# Designing a minibinder against ribonuclease HII

An arginine set between two glycines marks this site on ribonuclease HII, with a second loop presenting a tyrosine, a proline and a threonine. Every structure and binding outcome described here was computed, not measured.

Target sequence: MLSLKFSNYAIEVGCDEAGRGCLAGPVTAAAIILPENFNIDSLNDSKQLSEKKRDVLRPTIENLALGFAVTHILNEEIDEINILNASMKAMQESILKLKQKPDFIIIDGNRPLLGKLGIKTLTGYNLKLEEIAFLKSIPNESIIKGDSKYMNIAAASILAKTHRDEYMNKIHEEFPMYNWSKNKGYPTKDHREAIAKYGVTKYHRKSFKLLPEQFVLDL

Starting binder, 90 residues: VDLEYFEEKAYMFEDWLDFAQEMSDDDDDEKEYYELYEEYAVENLAKIEKLIKDPDISEEDKEKLKEIYHQLLEFFIEFIQFRKEKEKKK

The binder's first helix lay against that arginine, target R20, while its first and second helices both met target Y186–T188. This design served as the first lead.

## Helix 1 and the loops at R20 and Y186

In the Y5R, Y11L, F19R variant, the binder's predicted hold on the target was about unchanged. Binder L11 kept contact with target R20 but lacked tyrosine's hydrogen bonds to target E17 and S87. The new arginines sat near like charges, target K209 and R54. The starting design remained the current lead.

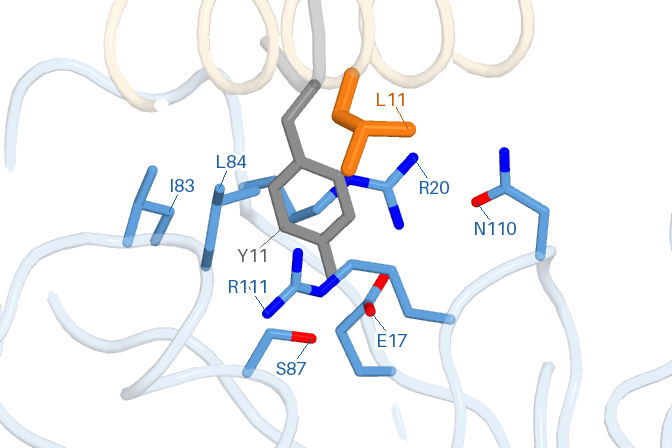
Y11L, with the old side chain gray, the new one orange, and target residues including E17, R20 and S87 blue. Dashes in these pictures mark polar contacts in a single prediction; the discussion ignores those that don't recur across predictions.

Our model estimated that F19Y, E22D and Y33F together boosted binding. Both rings kept their packing along target Y186–T188, while the shorter acid at binder position 22 switched its salt bridge from target K161 to R54. That pairing may have helped, though it was not isolated. All three changes were carried forward.

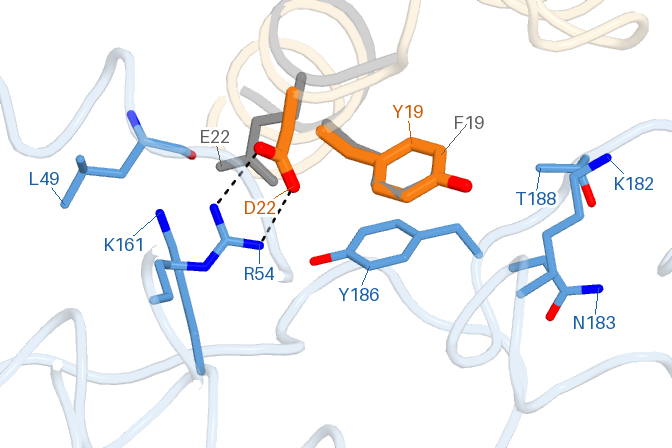
F19Y and E22D with target R54, K161, Y186 and T188.

What E8V, E14D and F33Q did to predicted binding was weaken it greatly. Binder V8 and D14 kept their predecessors' contacts, but Q33 lost target P187. Aromatic rings pack well against proline, so a flexible amide may have been a poor substitute.

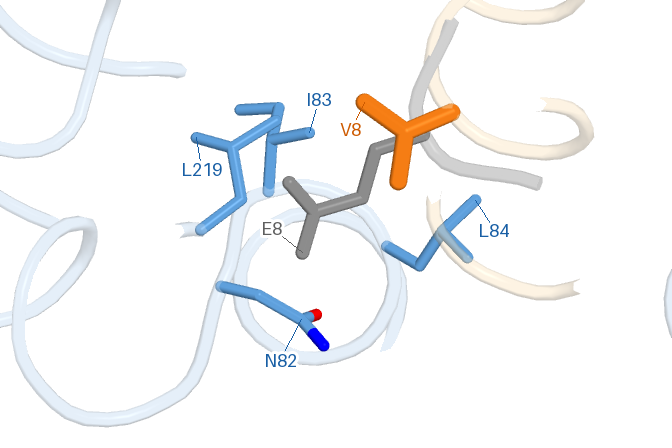
E8V with target N82, I83 and L84.

Applied to the current lead, E14L, Y19W and E78A strongly disfavored modelled binding. Removing the binder's two acids erased salt bridges to target R20 and K145, a plausible cost. Binder W19 stayed against target Y186 but traded T188 for N183.

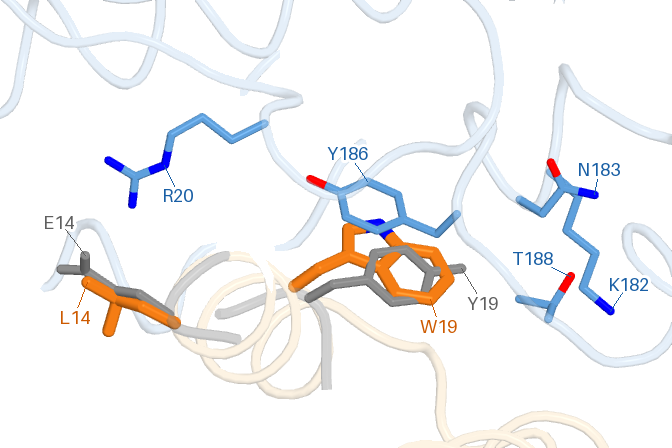
Y19W and E14L with target R20, N183, Y186 and T188.

In the Y11A, E43Q variant, the computed hold was stronger, and it became the current lead. Binder A11 still rested on target R20 but gave up tyrosine's hydrogen bonds and wider packing, while Q43 lost a glancing contact with target P212. Binder D15 and Y19 gained packing on target G19 and N183, respectively, yet the contacts did not clearly explain the improvement.

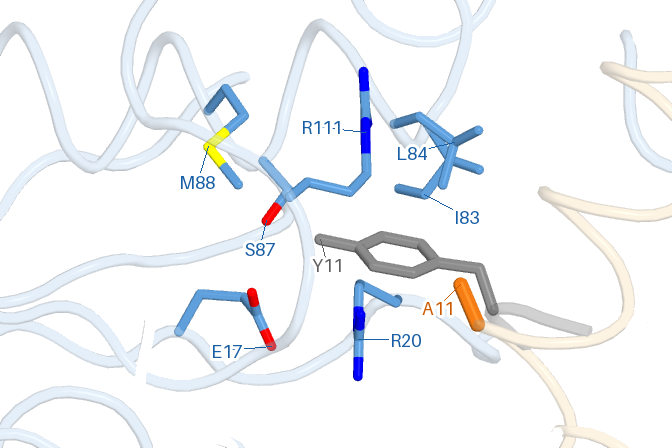
Y11A with target E17, R20, L84 and S87.

Our model estimated that D22Q, Q71H and E78Q left binding much the same, so they were not kept. Binder Q22 replaced the salt bridge to target R54 with a hydrogen bond. On helix 3, H71 and Q78 only grazed target N110 and K145, suggesting that the former hydrogen bond and salt bridge there were dispensable.

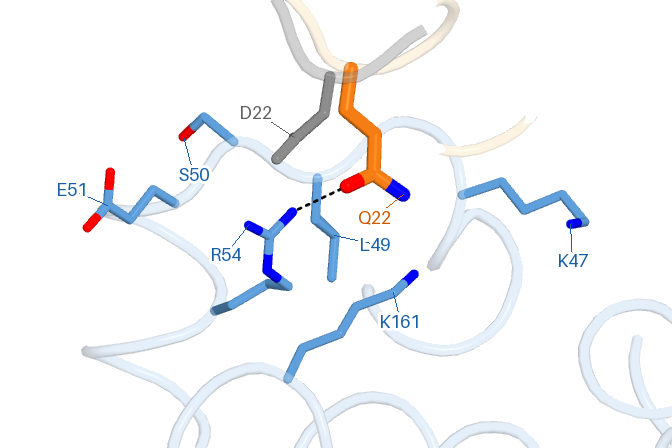
D22Q with target E51, R54 and K161.

The predicted effect of A11F, E14R and Y19H was to weaken binding sharply. Binder F11 restored broad packing, while H19 kept only target Y186. Binder R14 found a salt bridge with target D147 but put positive charge beside target R20 and K47, where repulsion may have outweighed the gains.

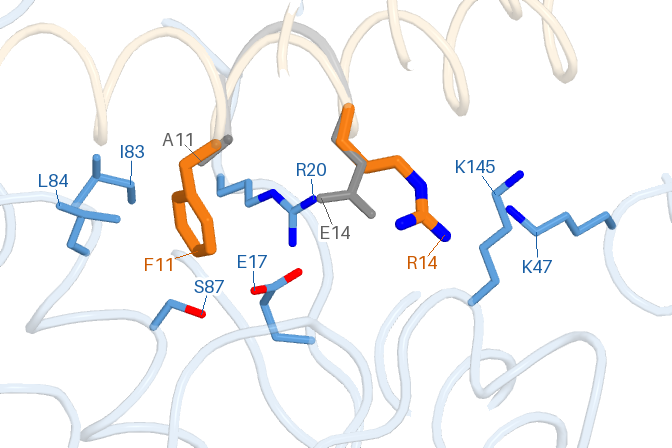
A11F and E14R with target R20, K47, I83 and L84.

## Helix 2 and the stretch leading into it

Applied to the current lead, D22E and Y40L were roughly neutral for predicted binding and were not kept. The longer acid preserved the salt bridge to target R54. Binder L40 reached target F215, where tyrosine had made no steady contact, without evident benefit.

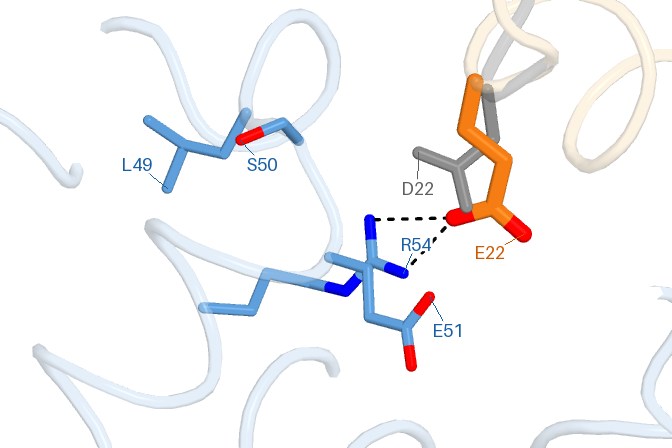
D22E with target L49, S50, E51 and R54.

In the L36G, Y40F variant, the modelled hold was weaker. Binder F40 also reached target F215, but G36 lost leucine's packing against target P187. Glycine tends to destabilize helices as well, so either effect could have contributed.

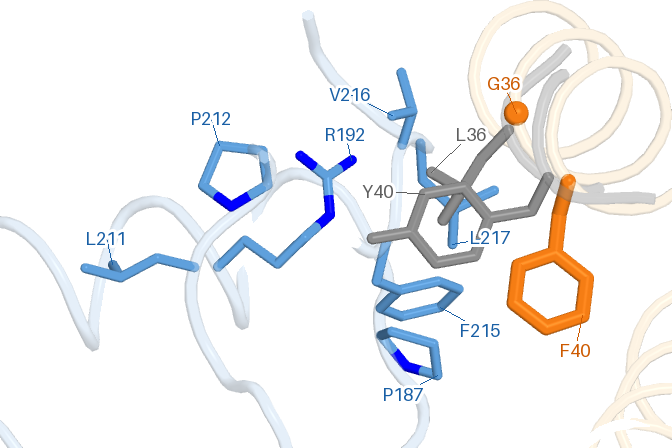
Y40F and L36G with target P187, P212 and F215.

Our model estimated that D25Y and E32D boosted binding, and both were carried forward. In the binder's loop, D25 had lacked a steady partner, whereas Y25 lay against target K182, T188 and D190 and hydrogen-bonded to D190. Binder D32 kept glutamate's contacts with target K189 and R192, making the tyrosine the likelier contributor, though it was not tested alone.

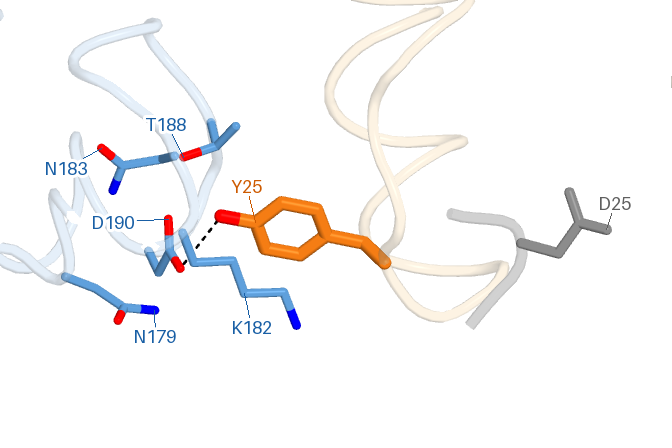
D25Y, with the old binder laid onto the new pose, beside target K182, T188 and D190.

## Side chains along helices 1 and 2

What Y19E and K47R did to computed binding was weaken it. Binder E19 kept target Y186 but lost T188, perhaps because an acid covered that surface less well than a ring. Binder R47 lost lysine's contact with target L219.

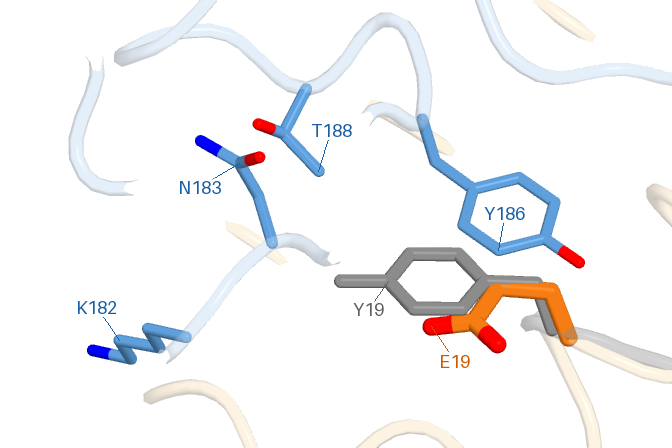
Y19E with target K182, N183, Y186 and T188.

Applied to the current lead, E7N, E8D and D32E disfavored predicted binding. Binder N7 exchanged a salt bridge to target K116 for a hydrogen bond to target R111, and the shorter D8 no longer reached target N82. Binder position 32 kept its contacts, pointing tentatively to helix 1.

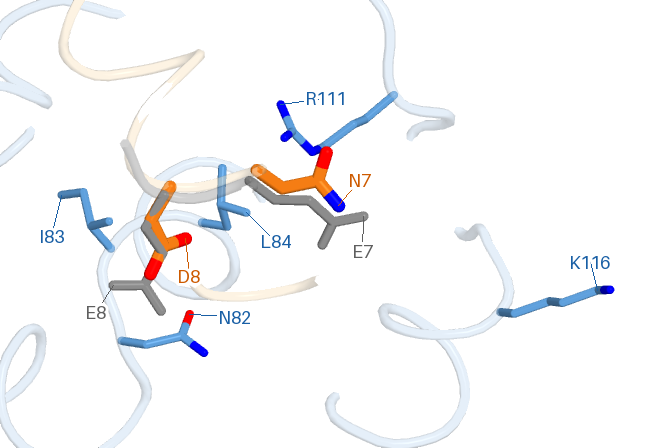
E8D and E7N with target N82, R111 and K116.

In the E14M, F33V variant, the expected hold was far weaker. Uncharged binder M14 could not form the salt bridge to target R20, and the smaller V33 touched target T188 instead of P187. Either loss could have mattered.

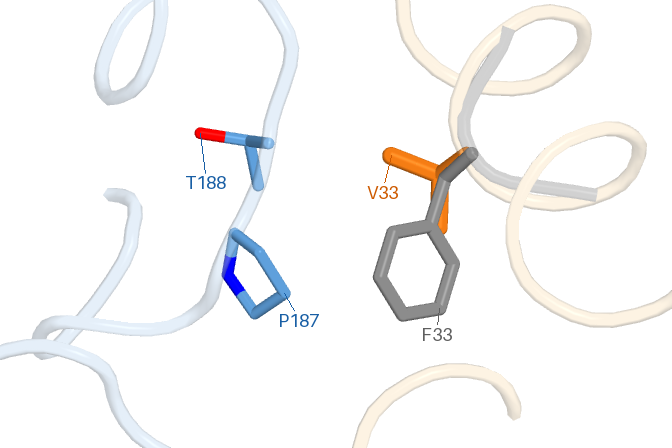
F33V with target P187 and T188.

Our model estimated that Y19W and K47R left binding about the same, and the current lead stayed. Binder W19 kept target Y186 and T188 and added N183 and K184, while binder R47 again lost target L219. This variant differed from the Y19E, K47R variant only at position 19, so the predictions preferred tryptophan to glutamate there.

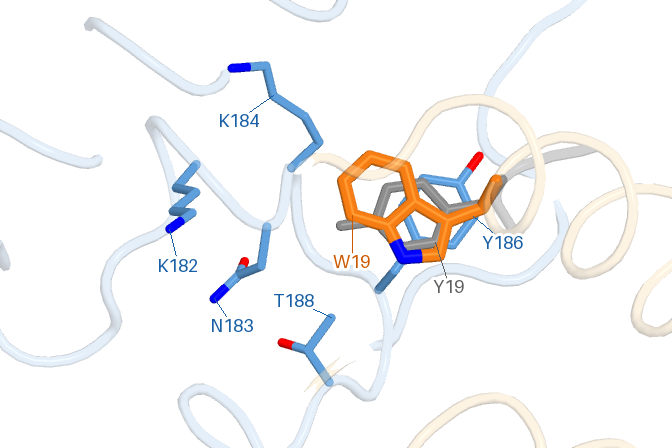
Y19W with target N183, K184, Y186 and T188.

## The target backbone from G19 to G21

The predicted effect of D15H, Y25F and D32E was to weaken binding severely. The binder could not be placed reliably, so its new contacts were unknown. Binder D15 had hydrogen-bonded to target Y186 and the backbone of R20 and G21, an arrangement histidine probably could not reproduce. Binder F25 also lacked tyrosine's hydroxyl.

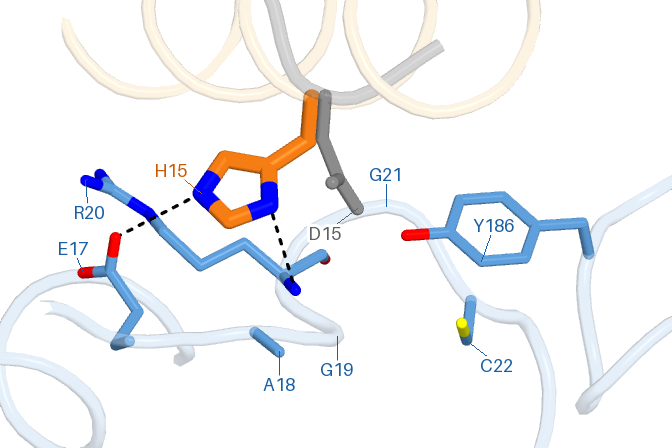
D15H with target G19, R20, G21 and Y186.

Applied to the current lead, D15T and M23K strongly disfavored modelled binding. Of aspartate's hydrogen bonds, binder T15 kept only that to target G21. Binder K23 met target Q48 and S50, where methionine had brushed target T188. The pose shifted, and binder Y25 lost its hydrogen bond to target D190. Losing the carboxylate plausibly loosened an anchor.

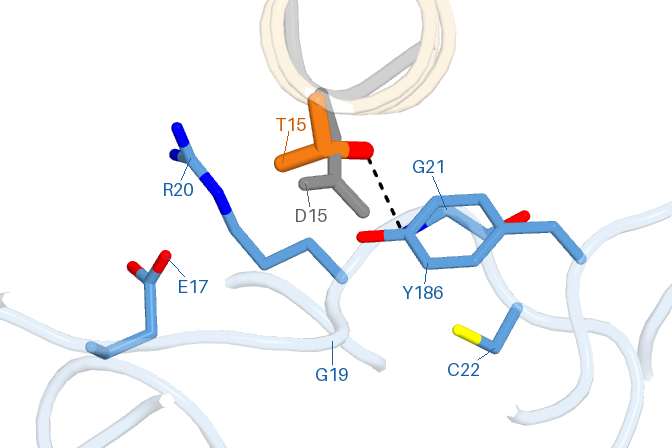
D15T with target G19, R20, G21 and Y186.

## The whole interface

The best design combined Y11A, F19Y, E22D, D25Y, E32D, Y33F and E43Q. It was predicted to bind far better than the start, with a confidently modelled interface.

Final sequence: VDLEYFEEKAAMFEDWLDYAQDMSYDDDDEKDFYELYEEYAVQNLAKIEKLIKDPDISEEDKEKLKEIYHQLLEFFIEFIQFRKEKEKKK

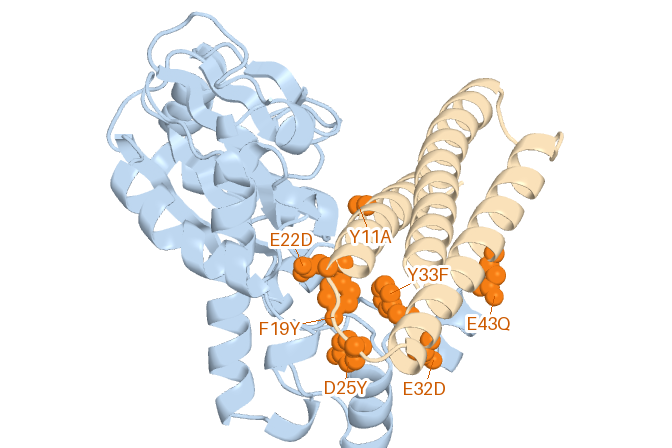
The final complex, with the target pale blue, the binder pale orange, and side chains that differ from the start as orange spheres.

The predictions favored two acids on binder helix 1: aspartate at 15 for target Y186 and the R20–G21 backbone, and glutamate at 14 for the charge of target R20. Every variant replacing either fared far worse, although each carried other changes too.

Along target Y186–D190, they favored binder rings and hydrophobic packing: tyrosine or tryptophan at 19, tyrosine at 25, and phenylalanine at 33 with leucine at 36 against target P187. Alanine sufficed at binder position 11, and position 22 tolerated either acid or glutamine facing target R54.

The predictions argued against positive charge at binder position 14, an acid at 19, and uncovering target P187. Extra contacts elsewhere did not reliably make up for such changes.